Target, the bacterial UPF0235 protein IP84_15770: MQTLRLKVKPQARESRLEQLADGTWLAQVKAPPVDGKANQEVIALVAAHFGVRAAQVTIKSGASGRMKRVTVDD

Starting design, a 91-residue minibinder: MSLNEIYEMIRERAALHLETLLKEGNNGKPLTVAEFKALSDEEQQEIVDRMIDVFTGGKVISPKMRELINYGIFYVVDNELDEIKAEEAAQ

Structure prediction before any mutation:
Amino acid sequence: MQTLRLKVKPQARESRLEQLADGTWLAQVKAPPVDGKANQEVIALVAAHFGVRAAQVTIKSGASGRMKRVTVDD
Amino acid sequence: MSLNEIYEMIRERAALHLETLLKEGNNGKPLTVAEFKALSDEEQQEIVDRMIDVFTGGKVISPKMRELINYGIFYVVDNELDEIKAEEAAQ
Repeated sequence: MQTLRLKVKPQARESRLEQLADGTWLAQVKAPPVDGKANQEVIALVAAHFGVRAAQVTIKSGASGRMKRVTVDD
Repeated sequence: MSLNEIYEMIRERAALHLETLLKEGNNGKPLTVAEFKALSDEEQQEIVDRMIDVFTGGKVISPKMRELINYGIFYVVDNELDEIKAEEAAQ
């Protein structure tokens, strides 16, 4: 199981996941941060990157900021 | 009013008051968008948390509403250069 520090940018022009120099992951998603849509895209990006199913990816709740903790159960 | 419409209103208000929000989030000291973007992720989040408190007038709000305001403020800051360019071109 891996734990990622992930920064979310909703309503981006493109959907992209990249790892920054400090090890933080940047997830740009097109969806607005409404009705779980941005979170759904984040999960899809992470799952595709690590070659796992969406069910194996969890965004940890409790943080109100744009920095999230994401777990990948691989 | 839908959550999407509320989010759009938040972005519009944050854009309209951005200079004031940045200053108040920086404990009353003026802060430019460029200076804000140069800060660490942790420092940015601390400033935005204070901007949210200013935005809401210190009222207790739901975690979902706080998250919408948080992302609305970050959206406006992240895209401010495009808005500044448009305003300068119109002058």

The site combined basic target residues (Arg5, Lys7, Lys9, Arg66 and Lys68) with nonpolar ones (Val8, Pro10, Pro32, Pro33, Val34 and Met67), spread over strands and loops. The binder met it with helices 1, 3 and 4. All structures, and every gain, loss or lack of change described here, were computed rather than measured. Mutations were always in the binder, and each variant was built on and compared with the best design so far, called the working design.

## Variant 1

Glutamine 45 was mutated to tyrosine and phenylalanine 74 to tryptophan. Gln45 had hydrogen-bonded to the backbone of target Arg66, against which Phe74 packed. Predicted affinity fell. Trp74 kept that packing, while Tyr45 lay against target Met67 without the hydrogen bond, and binder Glu42 lost its salt bridge to target Arg5. The polar contacts lost may have outweighed those gained elsewhere.

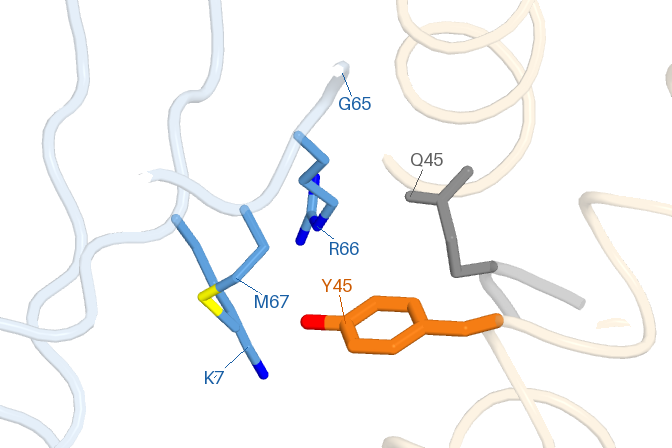
Glutamine 45 to tyrosine near target Arg66 and Met67, with the old side chain gray, the new one orange and target residues blue. Throughout, dashed lines are the polar contacts of just the one model drawn; the text follows the consensus of the predictions, so the two can differ.

## Variant 2

Leucine 3, which rested on target Val34, was mutated to arginine. Predicted affinity was essentially unchanged, and the mutation was not kept. Arg3 still touched the valine, suggesting that its aliphatic stem could stand in for leucine.

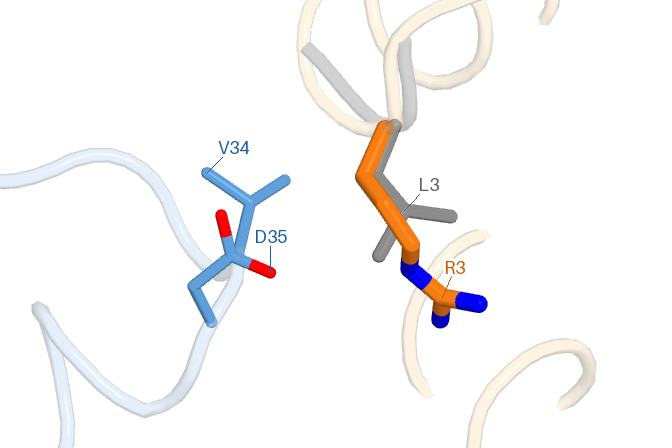
Leucine 3 to arginine, beside target Val34 and Asp35.

## Variant 3

Glutamine 44 and aspartate 49 were both mutated to leucine. Gln44 had hydrogen-bonded to target Arg66, whereas Asp49 had no stable target contact. The modelled interface deteriorated. The binder could not be placed reliably, so new contacts were unknown, although leucine's inability to form that hydrogen bond offered a possible cause.

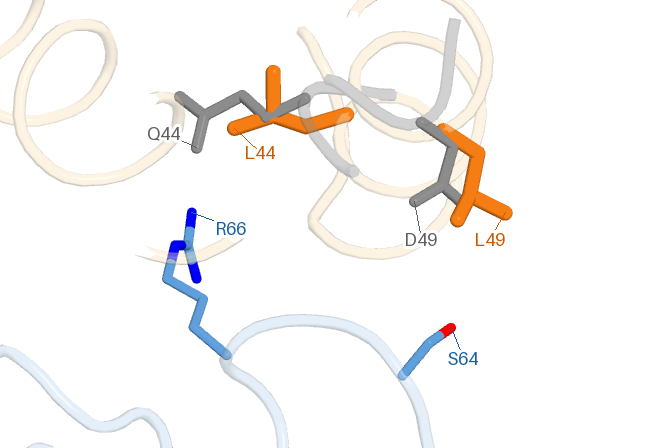
Glutamine 44 and aspartate 49 to leucine, with target Ser64 and Arg66.

## Variant 4

Leucine 3, in contact with target Val34, was mutated to methionine, and proline 63, which had no consistent target partner, to valine. The pair was predicted to strengthen binding and entered the working design. Met3 retained the contact, and Val63 grazed target Ser64. These small differences explained little; replacing proline may also have suited helix 4, but neither mutation was tested alone.

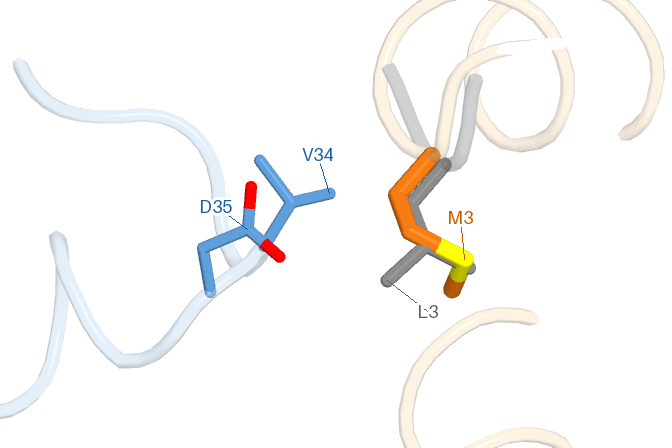
Leucine 3 to methionine, beside target Val34 and Asp35.

## Variant 5

Asparagine 70 was mutated to threonine and phenylalanine 74 to tryptophan. Asn70 had hydrogen-bonded to the target's Ser64 backbone and touched its Gly65, while Phe74 lay on target Arg66. Predicted affinity fell. Both replacements preserved the packing, but that hydrogen bond disappeared, as did those from binder Gln44 and Gln45 to target Arg66. A looser hold on this loop was a plausible cause.

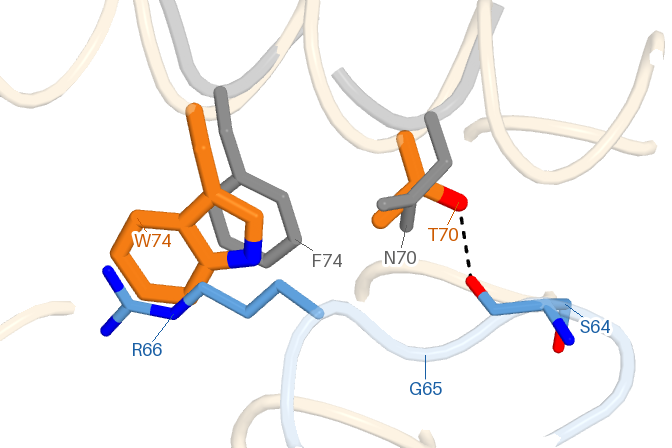
Asparagine 70 to threonine and phenylalanine 74 to tryptophan, with target Ser64, Gly65 and Arg66.

## Variant 6

Arginine 11, which only brushed target Gln11, was mutated to threonine, and tyrosine 71, seated among target Val8, Pro10, Pro33 and Arg66, to tryptophan. This was predicted to weaken binding. Thr11 made no lasting contact, and Trp71 kept the tyrosine's partners while adding target Gly65. Binder Met3 and Gln44 lost contacts, suggesting that the larger ring may have shifted the binder.

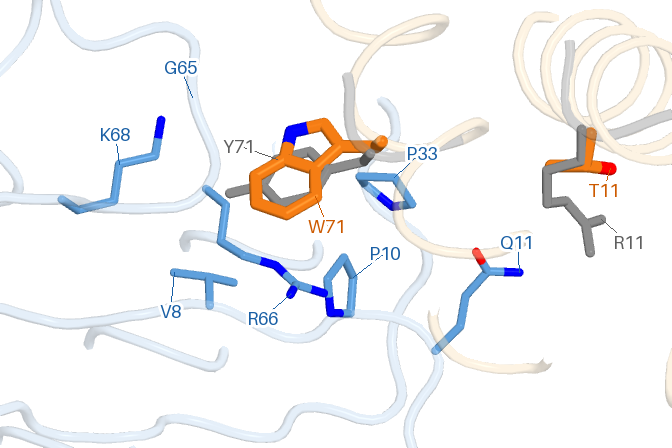
Tyrosine 71 to tryptophan and arginine 11 to threonine, with target Val8, Pro10, Gln11, Pro33 and Arg66.

## Variant 7

The binder's arginine 66 was mutated to histidine and leucine 68 to phenylalanine; they had touched target Ser64 and Pro33, respectively. The modelled interface deteriorated. His66 scarcely reached the serine, and Phe68 met target Val34 instead of the proline. Binder Met3 lost its contact with that valine and binder Glu67 its salt bridge to target Lys68, perhaps because the bulkier ring disturbed its neighbors.

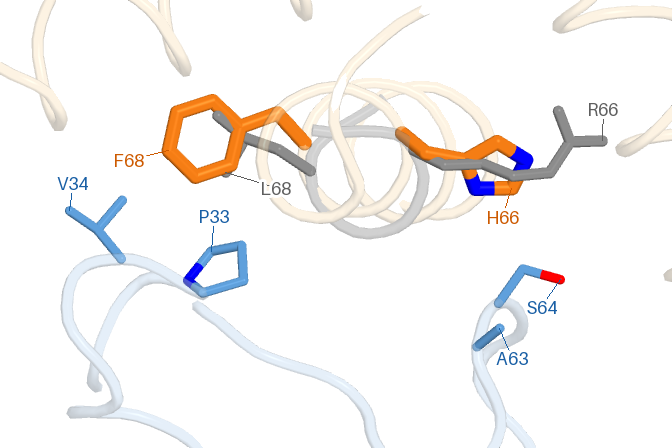
Leucine 68 to phenylalanine and arginine 66 to histidine, with target Pro33, Val34 and Ser64.

## Variant 8

Binder arginine 66, against target Ser64, was mutated to threonine, and phenylalanine 74, against target Arg66, to glycine. Predicted affinity fell. Thr66 maintained its contact, but Gly74 hardly touched the target arginine. Removal of the ring, together with glycine's poor helix propensity, was the likelier explanation.

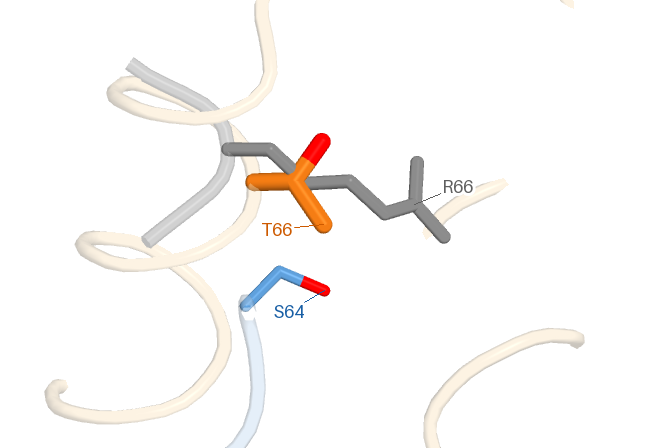
Binder arginine 66 to threonine, beside target Ser64.

## Variant 9

Glutamate 42, salt-bridged to target Arg5, was mutated to aspartate, and phenylalanine 74, on target Arg66, to tryptophan. Together they were predicted to weaken binding. Asp42 lost the bridge, probably for lack of reach. Trp74 stayed on target Arg66, but binder Gln44 and Gln45 no longer hydrogen-bonded to it, so either mutation could have contributed.

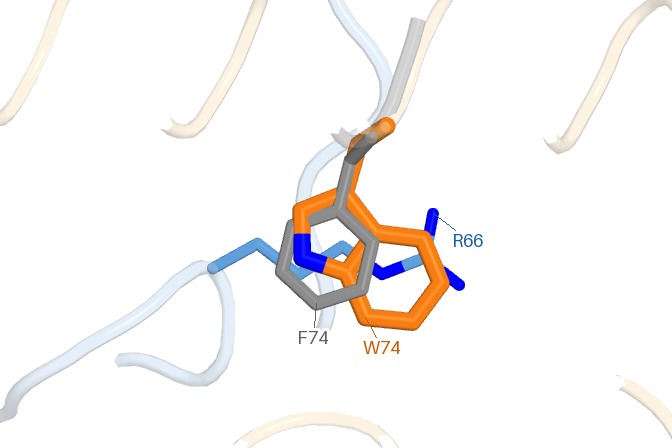
Phenylalanine 74 to tryptophan, beside target Arg66.

## Variant 10

Aspartate 41 was mutated to tryptophan and leucine 68 to isoleucine. Asp41 had formed a salt bridge with target Lys7 and touched target Met67, close to the target's like-charged Asp22; Leu68 had rested on target Pro33. Predicted affinity fell sharply. No dependable binding arrangement emerged. Exchanging a charge pair for a bulky ring may have been costly, as may placing a β-branched residue in helix 4.

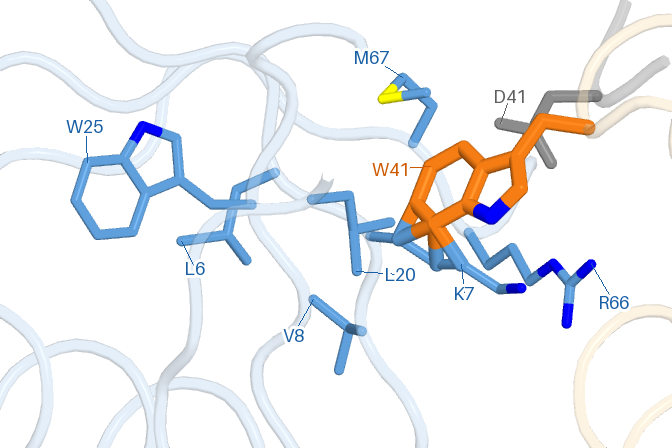
Aspartate 41 to tryptophan, with target Lys7, Arg66 and Met67.

## Variant 11

Aspartate 41, the partner of target Lys7, was mutated to phenylalanine, and phenylalanine 74, on target Arg66, to aspartate. The modelled interface deteriorated severely, and the binder's position became uncertain. As in the preceding variant, the result was consistent with a need for acid at position 41, although the second mutation prevented a firm attribution.

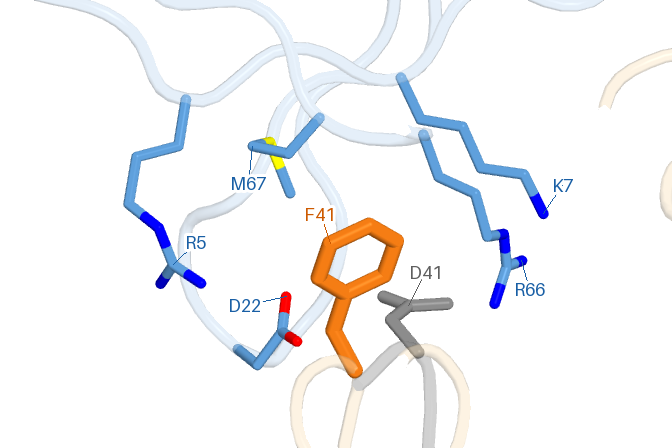
Aspartate 41 to phenylalanine, with target Arg5, Lys7, Asp22 and Met67.

## Variant 12

Asparagine 4 was mutated to tyrosine and arginine 11 to lysine. Both had made only glancing contacts, Asn4 with target Pro32 and Val34, and Arg11 with target Gln11. Predicted affinity rose, and both mutations were carried forward. Tyr4 packed against the proline and valine, and Lys11 hydrogen-bonded to the glutamine in place of binder Tyr7. Better cover of the nonpolar loop, the new hydrogen bond or both may have helped, even though binder Met3 lost its contact.

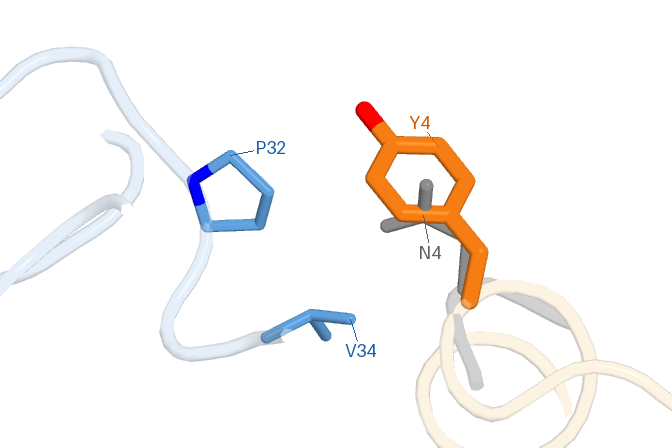
Asparagine 4 to tyrosine, beside target Pro32 and Val34.

## Variant 13

Tyrosine 7 and tyrosine 71 were each mutated to arginine. Tyr7 had covered target Pro32, Pro33 and Val34, and Tyr71 target Val8, Pro10, Pro33 and Arg66. The mutations were predicted to weaken binding greatly. The complex could not be modelled with confidence, plausibly because rings on nonpolar surface had given way to positive charges facing an already basic site.

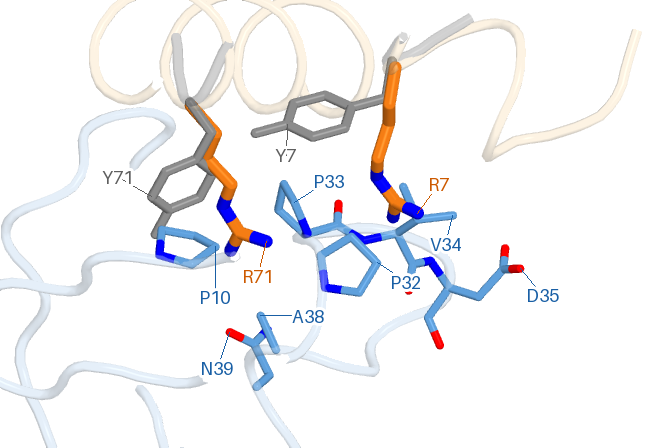
Tyrosine 71 and tyrosine 7 to arginine, laid onto the earlier design's pose, with target Pro10, Pro32, Pro33 and Val34.

## Variant 14

Glutamate 67 was mutated to tyrosine and phenylalanine 74 to tryptophan. Glu67 had touched target Ser64 and paired with target Lys68, while Phe74 lay on target Arg66. The modelled interface deteriorated. Tyr67 moved to target Pro33, giving up the salt bridge. Trp74 remained on the arginine, which again lost its hydrogen bond to binder Gln44. Either loss might have accounted for the decline.

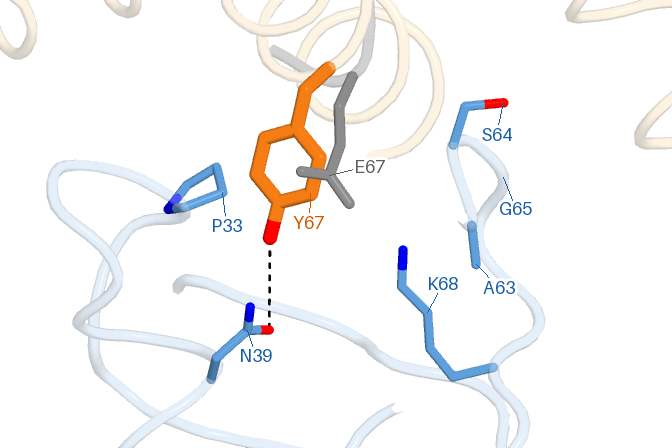
Glutamate 67 to tyrosine, with target Pro33, Ser64 and Lys68.

## Variant 15

Glutamine 45, hydrogen-bonded to the backbone of target Arg66, was mutated to aspartate. Predicted affinity rose markedly, and this variant became the working design. Asp45 formed a salt bridge with that arginine, as did binder Asp41. The gain belonged to this single mutation and probably reflected a cluster of negative charge around the arginine's positive side chain.

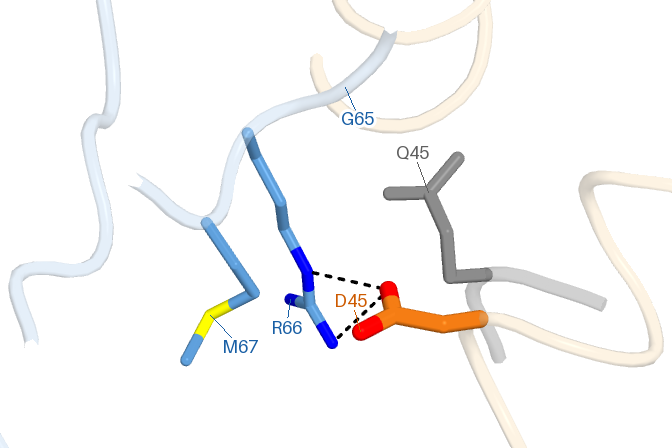
Glutamine 45 to aspartate, with target Gly65, Arg66 and Met67.

## Variant 16

Methionine 3, on target Val34, was mutated to leucine, and phenylalanine 74, on target Arg66, to tryptophan. Predicted affinity fell steeply. Both replacements kept their partners, but target Arg66 lost its salt bridge to binder Asp41 and its hydrogen bond to binder Gln44. The larger ring may have disrupted this polar network, although a contribution from Leu3 could not be excluded.

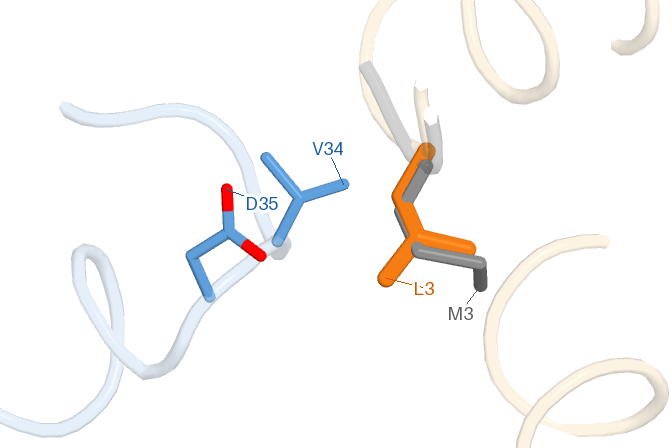
Methionine 3 to leucine, beside target Val34 and Asp35.

## Variant 17

Phenylalanine 74, packed against target Arg66, was mutated to glutamine. This alone was predicted to weaken binding substantially. Gln74 still touched the arginine, but binder Asn70 lost its hydrogen bond to that residue's backbone, and binder Val63 left target Gly62. Contact alone thus seemed insufficient; a flat aromatic face probably supported the arginine better than a flexible amide.

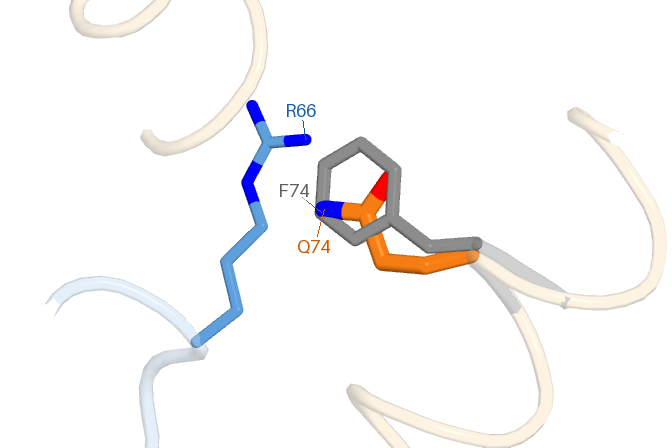
Phenylalanine 74 to glutamine, beside target Arg66.

## Final design and target preferences

Variant 15 was the best overall, with a confidently modelled interface and predicted affinity far above that of the start. It carried leucine 3 to methionine, asparagine 4 to tyrosine, arginine 11 to lysine, glutamine 45 to aspartate and proline 63 to valine.

Final sequence: MSMYEIYEMIKERAALHLETLLKEGNNGKPLTVAEFKALSDEEQDEIVDRMIDVFTGGKVISVKMRELINYGIFYVVDNELDEIKAEEAAQ

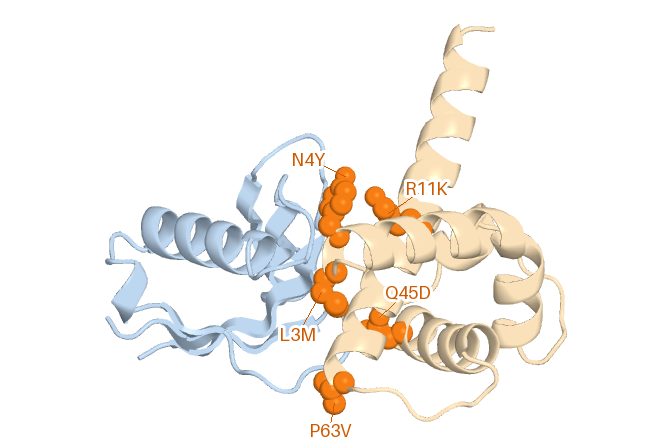
The final complex, with the target pale blue, the binder pale orange and side chains that differ from the start as orange spheres.

The predictions favored a binder that surrounded target Arg66 with acids at positions 41 and 45, a hydrogen-bonding glutamine at 44 and aromatic rings at 71 and 74. Asp45 and Phe74 had the clearest support, from single mutations; most other preferences rested on paired mutations or contacts alone. Binder Asp41, Glu42, Glu67 and Asp78 complemented target Lys7, Arg5, Lys68 and Lys9, respectively.

Over the target's nonpolar prolines and valines, the models favored binder tyrosines at 4, 7 and 71 and leucine at 68, while position 3 appeared more tolerant. Binder Lys11 and Asn70 supplied hydrogen bonds to target Gln11 and the target Arg66 backbone.

The predictions disfavored variants that removed or shortened the salt-bridging acids, put arginine in place of the packing tyrosines or stripped the ring from position 74. Extra bulk on helix 4 also fared poorly: every variant with Phe68, Trp71 or Trp74 lost predicted affinity, although none of these mutations was tested alone.